Engineer: Which surface of the target does the binder cover? The target is a DUF1488 domain-containing protein from Burkholderiaceae, possibly just one domain of it, and the binder is a nanobody.

Target sequence: MRENIQKLYQARIHTFTPECVELQDGTFHFHLRHAVEGTLPSADKLYDIGIFSTSQEGHEAALAYGDKYIAEHKFGI

Starting nanobody: DVQLVESGGGVVQPGGSLRLSCVASGYTSSILEMGWYRQAPGKEREKVAHITAFGRIVYADSAKGRFTISRDESKNTVYLQMNSLRPEDTAAYYCRALSDIGMRFYWGQGTLVTVSS

Co-folded model of the target and the binder:
């Protein structure tokens, strides 16, 4: 399973990293962190992915979201 | 909502081949990923392969080199070509789709594959 997605765009590396917090009921709330090389962490964007019964499912969903995000924003034009 | 219907299961001798199909209907433009899972009697369900909406493919180790996942031009149908089948591939095979509406997984009802001499 990939740890993140990296995409070179306009001479900067964009990194999309799944992150989760385990909730009290044992489910996992996932976000996808979007960082741009050379920017401060405070500039990172967080995309809300959702809540999943397993961390494996949430991670997979976050990466699938990231792949779609990259395609829709035409990274690499 | 997304609905998934599998077909193509059956009985085959060891070393044989089968091609599974999964047809998605409903809000299919929302699908981020489709894949195949299997469950043998007494075992937990396990991934076989998946393909994302943009063509990224992942295989489980047990499937590499023998199974090929693909999809049609409409992207509403996903296939699993299974070659060099072994008795341990005997299982119910399930299609799964991830939809970006609610970020939910949808499951088909499965198709049975039996590999026996």
């Amino acid at each position: 399973m990939r740890e993140n997605i990296q995409k070179l765009y306009q001479a900067r590396i964009h990194t999309f990293t799944p992150e989760c917090v385990e909730l009290q009921d044992g489910t996992f709330h996932f976000h996808l962190r979007h960082a741009v090389e050379g920017t401060l962490p405070s500039a990172d964007k967080l995309y809300d992915i959702g809540i999943f019964s397993t961390s494996q499912e949430g991670h997979e969903a976050a990466l699938a979201y990231g792949d779609k995000y990259i395609a829709e924003h035409k990274f690499g034009i | 909502d997304v609905q998934l219907v599998e077909s193509g299961g059956g009985v085959v001798q060891p070393g044989g081949s089968l091609r599974l199909s999964c047809v998605a209907s409903g809000y299919t433009s929302s699908i981020l990923e489709m894949g195949w899972y299997r469950q043998a009697p007494g075992k937990e369900r396990e991934k076989v392969a998946h393909i994302t909406a943009f063509g990224r493919i992942v295989y489980a180790d047990s499937a590499k080199g023998r199974f090929t996942i693909s999809r049609d031009e409409s992207k509403n149908t996903v296939y699993l070509q299974m070659n060099s089948l072994r008795p341990e591939d005997t299982a119910a095979y399930y299609c799964r789709a991830l939809s970006d509406i609610g970020m939910r997984f949808y499951w088909g009802q499965g198709t049975l594959v039996t590999v026996s001499s």

Analyst: It covers a helical face running from about Glu57 to Ala71, where small alanines lie among charged side chains, plus neighboring strand residues such as Ile49 and Phe52. Numbering is sequential along each chain, with no antibody scheme. Every structure and outcome here is computed, and none rests on a binding measurement.

Engineer: The binder's Leu32, in CDR1, rests against target Ala64, Tyr65 and Lys68. Is binding impaired by Leu32 to Tyr?

Analyst: Yes, it is predicted to be impaired. The mutant has no reliable docked arrangement, so I can only infer that the ring is too bulky for this spot.

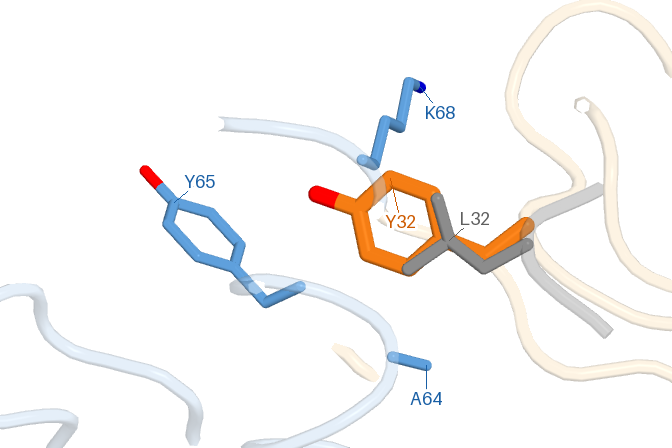
Binder Leu32 to Tyr beside target Ala64, Tyr65 and Lys68, with the old side chain gray, the new one orange and target residues blue. Each close-up shows one of several predicted models, with close polar atoms joined by dashes; the text follows the consensus of the predictions, so the two can differ.

Engineer: In CDR3, binder Phe105 lies against target Phe52 and Glu57. Is Phe105 to Leu a gain-of-affinity substitution?

Analyst: No, it reduces predicted affinity. The complex becomes uncertain, perhaps because leucine cannot replace a flat ring against the target's Phe52.

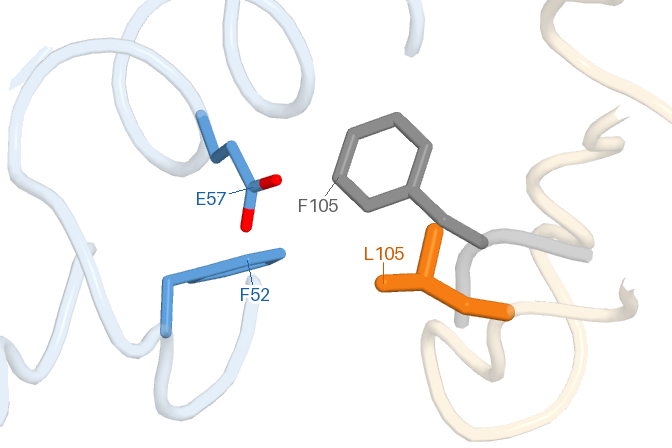
Binder Phe105 to Leu, with target Phe52 and Glu57.

Engineer: At that same contact, does Phe105 to Ile confer improved recognition of the target?

Analyst: No, modelled recognition worsens, again without a dependable placement. Two aliphatic replacements fare poorly, which suggests that hydrophobicity alone is insufficient here.

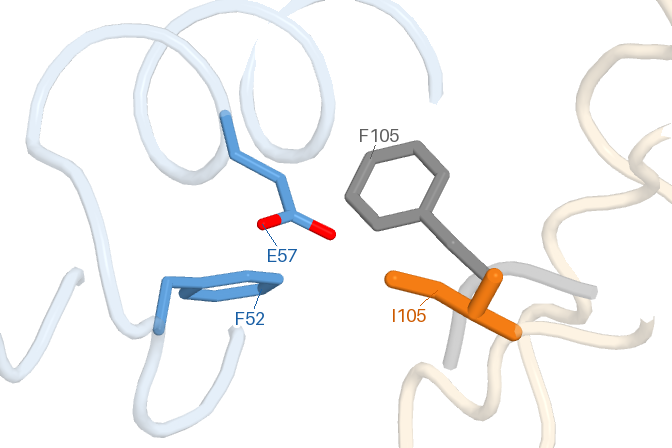
Binder Phe105 to Ile, with target Phe52 and Glu57.

Engineer: Binder Phe54, in CDR2, touches target Asp67, Lys68 and Ala71. Is binding impaired by Phe54 to Arg together with Leu32 to Tyr, beside target Ala64, Tyr65 and Lys68?

Analyst: Yes, the prediction is weaker binding, with no clear way for the chains to meet. Tyr32 is already unfavorable alone, so this says little about Arg54. The starting sequence remains the working design.

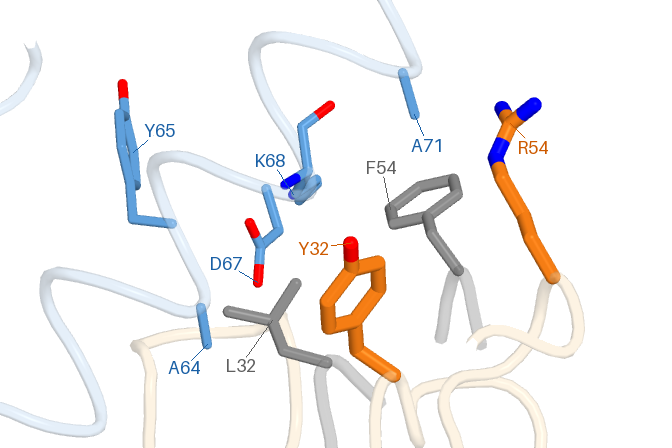
Binder Leu32 to Tyr and Phe54 to Arg, with target Ala64, Tyr65, Asp67, Lys68 and Ala71.

Engineer: Take binder Phe54 alone, against target Asp67, Lys68 and Ala71. Is Phe54 to Leu a gain-of-affinity substitution?

Analyst: Yes, predicted affinity improves greatly, and Leu54 enters the working design. It contacts target Asp67, Ile70 and Ala71. Binder Thr52 now touches target Ala64 and hydrogen-bonds to Asp67, and the binder's Ile31 backbone bonds to target Lys68. Binder Asp100 loses its salt bridge to that lysine, and binder Met103 leaves target Ala61. The smaller side chain may let CDR2 settle better against the helix.

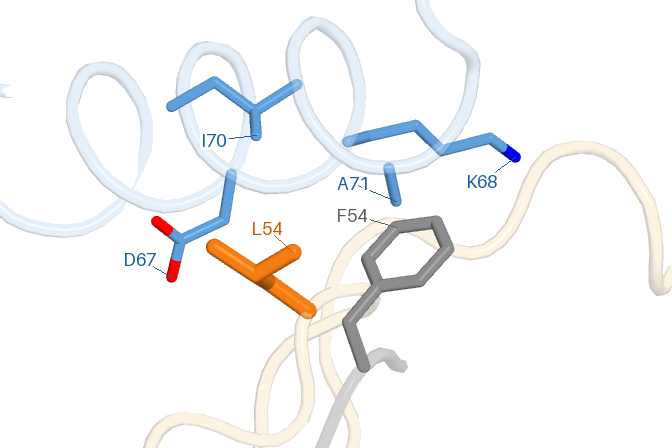
Binder Phe54 to Leu, with target Asp67, Lys68, Ile70 and Ala71.

Engineer: Binder Arg56 now forms a salt bridge with target Asp67, while binder Leu32 still meets target Ala64, Tyr65 and Lys68. Does Leu32 to Phe with Arg56 to Leu confer improved recognition?

Analyst: No, computed recognition worsens sharply, and the binder's placement is unresolved. Crowding by another ring at 32 and removal of the charge pair are both plausible causes, but this mutant cannot separate them.

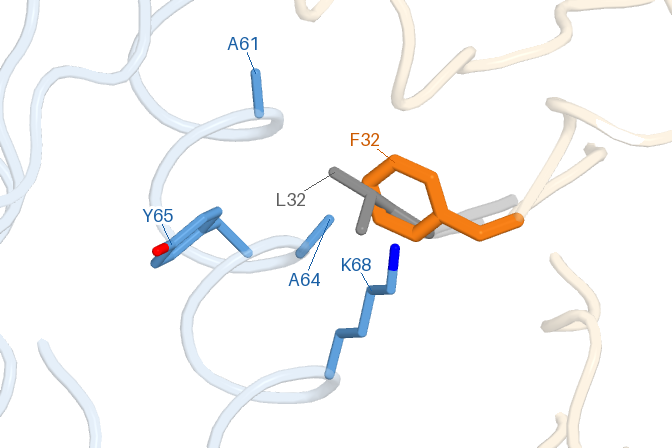
Binder Leu32 to Phe, with target Ala61, Ala64, Tyr65 and Lys68.

Engineer: Back to binder Phe105, against target Phe52 and Glu57. Is binding impaired by Phe105 to Tyr?

Analyst: Yes, it is expected to be impaired, so phenylalanine stays. Tyrosine hydrogen-bonds to the target's Glu57 backbone, and binder Asp100 regains its bridge to target Lys68. The ring's packing against target Phe52 is no longer evident, which may offset those gains. A new hydrogen bond does not guarantee a better design.

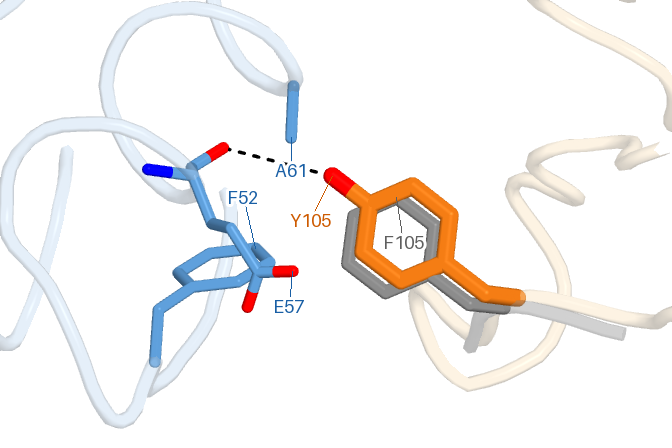
Binder Phe105 to Tyr, with target Phe52, Glu57 and Ala61.

Engineer: Binder Glu33, in CDR1, presses against target Glu60, another negative charge. Is Glu33 to Ile a gain-of-affinity substitution?

Analyst: Yes, modelled affinity improves, and Ile33 joins Leu54 in the working design. It covers target Ala61 and Ala64, probably replacing repulsion with a nonpolar fit over their methyl groups. Binder Leu54 reaches target Lys68, and binder Asp100 pairs with that lysine and touches target Tyr69. The gain comes despite losing the hydrogen bonds from binder Ile31 and Thr52 and a salt bridge between binder Lys47 and target Glu60.

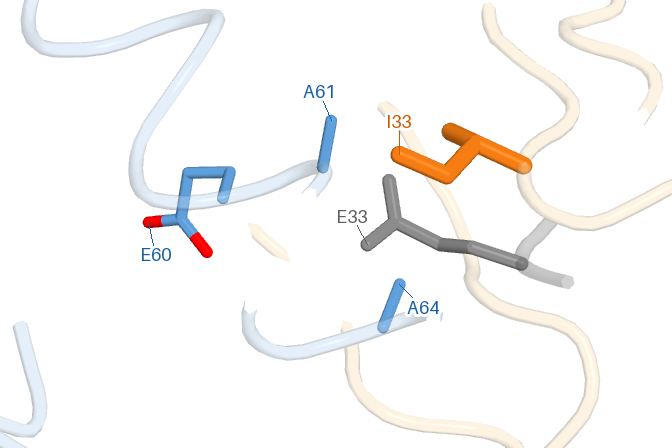
Binder Glu33 to Ile, with target Glu60, Ala61 and Ala64.

Engineer: Binder Leu98, in CDR3, only grazes target Phe52 and Ala61, and binder Phe105 now leans on just Phe52. Does Leu98 to Tyr with Phe105 to Tyr confer improved recognition?

Analyst: Yes, predicted recognition improves, and the working design takes both. Tyr98 fits against target Phe52 and Ala61 and hydrogen-bonds to the target's Ile49 backbone. Tyr105 contacts target Phe52 and Glu57 and bonds to the latter's backbone. The bridge from binder Lys47 to target Glu60 returns, while a few packing contacts shift. Tyr98 may fill a loose space, but it is not tested alone. Tyr105's earlier setback came before Ile33, so credit belongs to the pair.

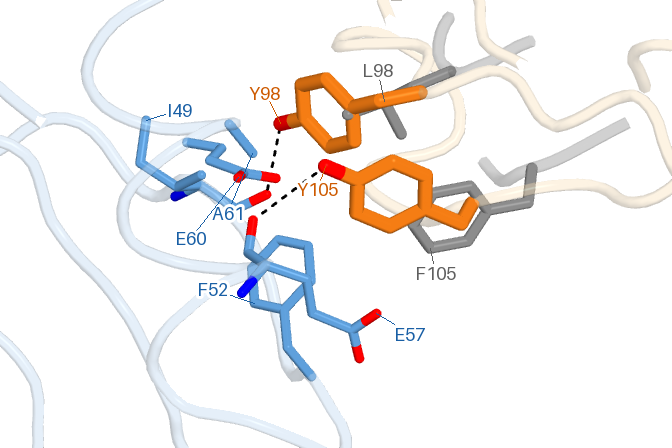
Binder Leu98 to Tyr and Phe105 to Tyr, with target Ile49, Phe52, Glu57, Glu60 and Ala61.

Engineer: Binder Ile33 now sits on target Glu60 and Ala64. Binder Asp100, in CDR3, touches target Tyr65 and pairs with Lys68. Is binding impaired by Ile33 to Phe with Asp100 to Leu?

Analyst: Yes, severely, according to the prediction. Phe33 contacts target Ala61 instead, and Leu100 keeps target Tyr65 but cannot form the salt bridge. Binder Leu32, His50 and Tyr98 each lose some packing, although binder Thr52 and Tyr105 gain contacts. The ring could disturb the fit, the lost charge could matter, or both.

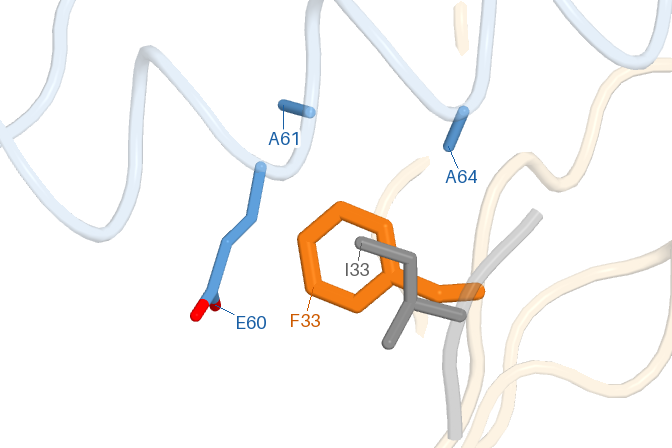
Binder Ile33 to Phe, with target Glu60, Ala61 and Ala64.

Engineer: Binder Leu54 lies over target Asp67 and Ala71. Is Leu54 to Pro a gain-of-affinity substitution?

Analyst: No, it reduces computed affinity. Proline keeps target Asp67 but loses Ala71. It may be too short, and it also constrains the loop's backbone. Leucine appears to suit this space better than either proline or phenylalanine.

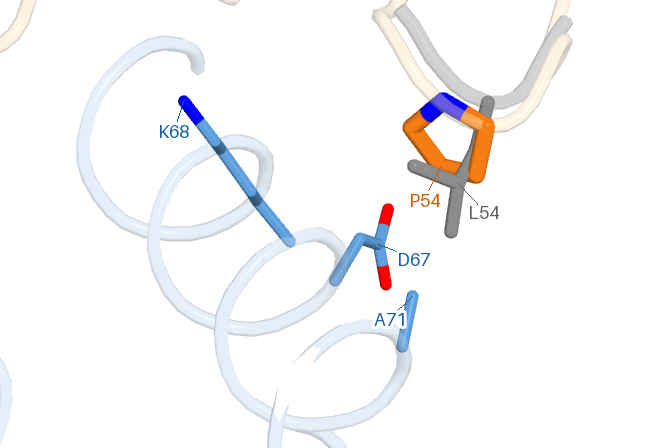
Binder Leu54 to Pro, with target Asp67, Lys68 and Ala71.

Engineer: Binder Ser30, in CDR1, has no lasting contact with the target. Does Ser30 to Asp confer improved recognition?

Analyst: No, recognition is predicted to worsen, so serine stays. Asp30 forms a salt bridge with target Lys68, and the contacts do not explain the decline. That lysine already pairs with binder Asp100, so another acid may have little to add.

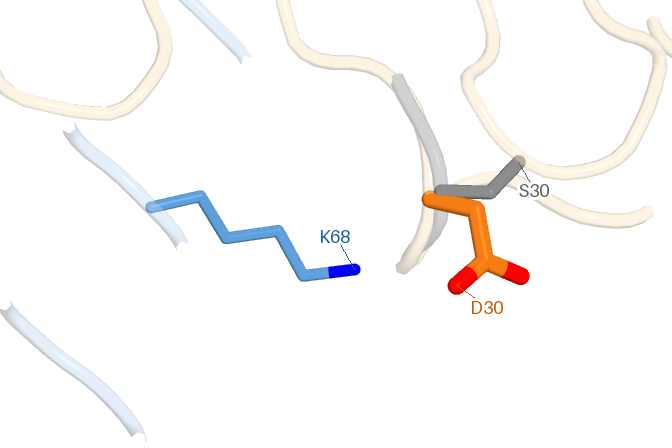
Binder Ser30 to Asp, with target Lys68.

Engineer: Return to binder Ile33, on target Glu60 and Ala64. Is binding impaired by Ile33 to Val?

Analyst: Yes, modelled binding is impaired. Valine, one carbon smaller, only brushes those residues. Binder Arg96 and Tyr105 gain polar contacts with target Glu60, while Tyr105 loses its bond to the target's Glu57 backbone. Isoleucine's extra reach seems to matter.

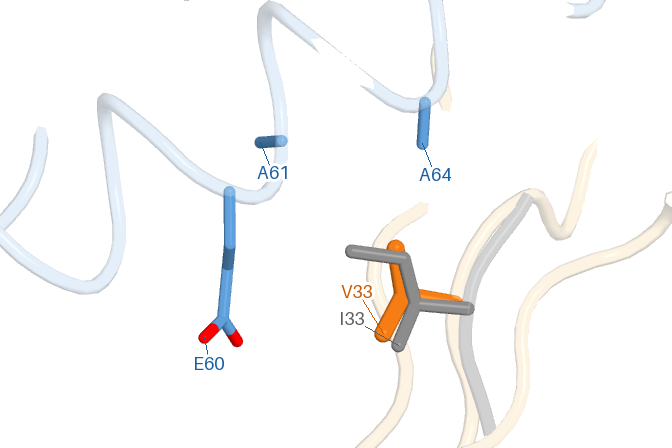
Binder Ile33 to Val, with target Glu60, Ala61 and Ala64.

Engineer: Binder Tyr98 contacts target Phe52 and Ala61 and bonds to the Ile49 backbone. Is Tyr98 to Ser a gain-of-affinity substitution?

Analyst: No, it greatly reduces predicted affinity, and no trustworthy complex emerges. Serine keeps a hydroxyl, but probably can neither reach the strand nor fill the space the ring leaves.

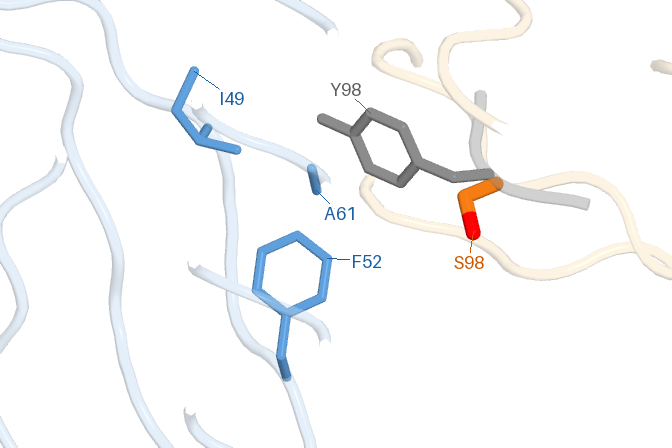
Binder Tyr98 to Ser, with target Ile49, Phe52 and Ala61.

Engineer: Binder Arg96, in CDR3, forms a salt bridge with target Glu57. Does Arg96 to Ile confer improved recognition?

Analyst: No; computed recognition is essentially unaffected, and the working design keeps arginine. Ile96 makes no persistent target contact, so the bridge seems to contribute little, perhaps because water solvates these charges about as well.

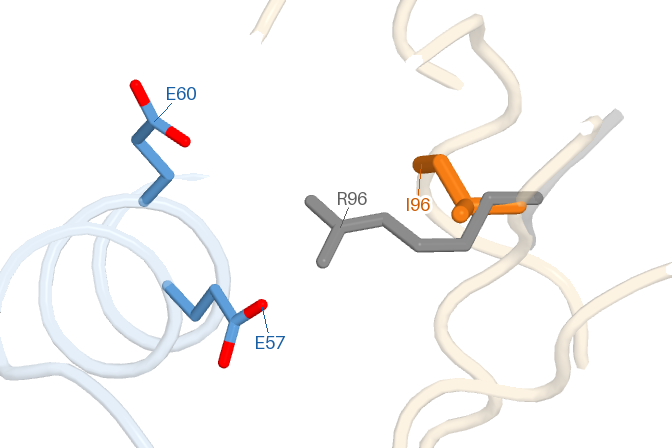
Binder Arg96 to Ile, with target Glu57 and Glu60.

Engineer: The backbone of binder Ser29, in CDR1, hydrogen-bonds to target Lys68. Is binding impaired by Ser29 to Asp with Arg96 to Ala, which removes that same bridge to target Glu57?

Analyst: No, predicted binding is roughly preserved, and neither substitution is adopted. Neither new residue holds a contact with the target, and binder Tyr105 loses its bond to the target's Glu57 backbone. These polar contacts appear dispensable, though offsetting effects are possible.

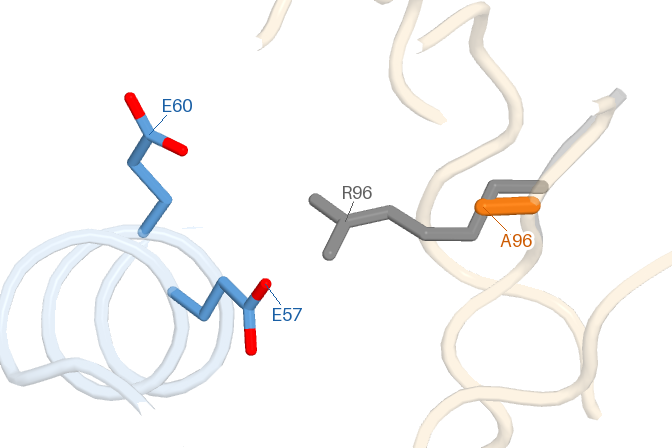
Binder Arg96 to Ala, with target Glu57 and Glu60.

Engineer: Binder Met103, in CDR3, lies along target Asp48, Ile49 and Gly50, and binder Tyr98 bonds to that strand while touching target Phe52 and Ala61. Is Tyr98 to Phe with Met103 to Leu a gain-of-affinity change?

Analyst: No, expected affinity falls steeply. Phe98 retains the packing but lacks the hydroxyl that bonds to target Ile49. Leu103 keeps target Ile49 and Gly50 but loses Asp48. Both may loosen the hold on the strand, and neither can be blamed alone.

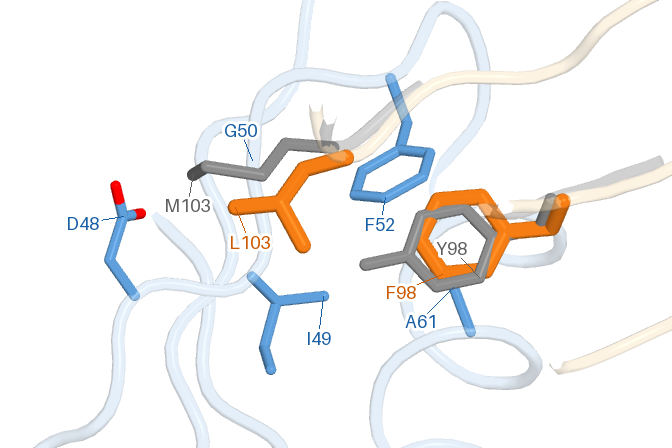
Binder Tyr98 to Phe and Met103 to Leu, with target Asp48, Ile49, Gly50, Phe52 and Ala61.

Engineer: Which design comes out best overall?

Analyst: The one carrying Glu33 to Ile, Phe54 to Leu, Leu98 to Tyr and Phe105 to Tyr. It is predicted to bind far better than the start, with a confidently modelled interface.

Final nanobody: DVQLVESGGGVVQPGGSLRLSCVASGYTSSILIMGWYRQAPGKEREKVAHITALGRIVYADSAKGRFTISRDESKNTVYLQMNSLRPEDTAAYYCRAYSDIGMRYYWGQGTLVTVSS

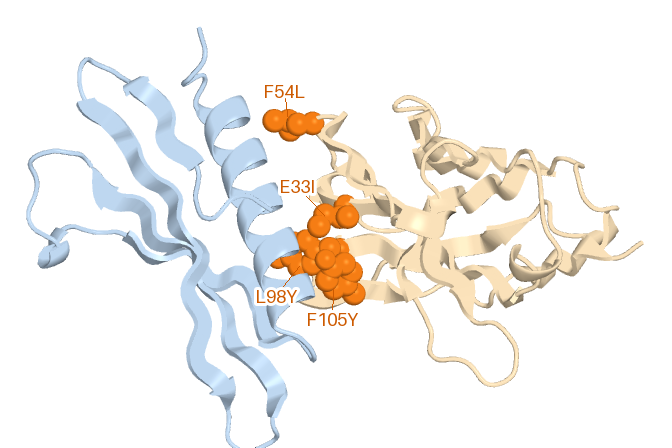
The whole final complex, with the target pale blue, the binder pale orange and side chains that differ from the start as orange spheres.

Engineer: What does this target want from a binder?

Analyst: Along the target's helix, the predictions favor medium-sized aliphatic side chains: binder Leu32 against Ala64, Tyr65 and Lys68, binder Ile33 over Glu60 and Ala64, and binder Leu54 over Asp67 and Ala71. Around target Phe52 they favor rings, with binder Tyr98 bonding to the target's strand and Tyr105 alongside it as part of a pair. Binder Arg56, Asp100 and Met103 are prudent to keep, though each is changed only in combination, while Arg96 looks replaceable.

They disfavor a ring at binder position 32, glutamate or valine at 33, phenylalanine or proline at 54, serine at 98, leucine or isoleucine at 105, and an added acid at 30. Overall, they favor side chains sized to fit this surface over extra charge pairs.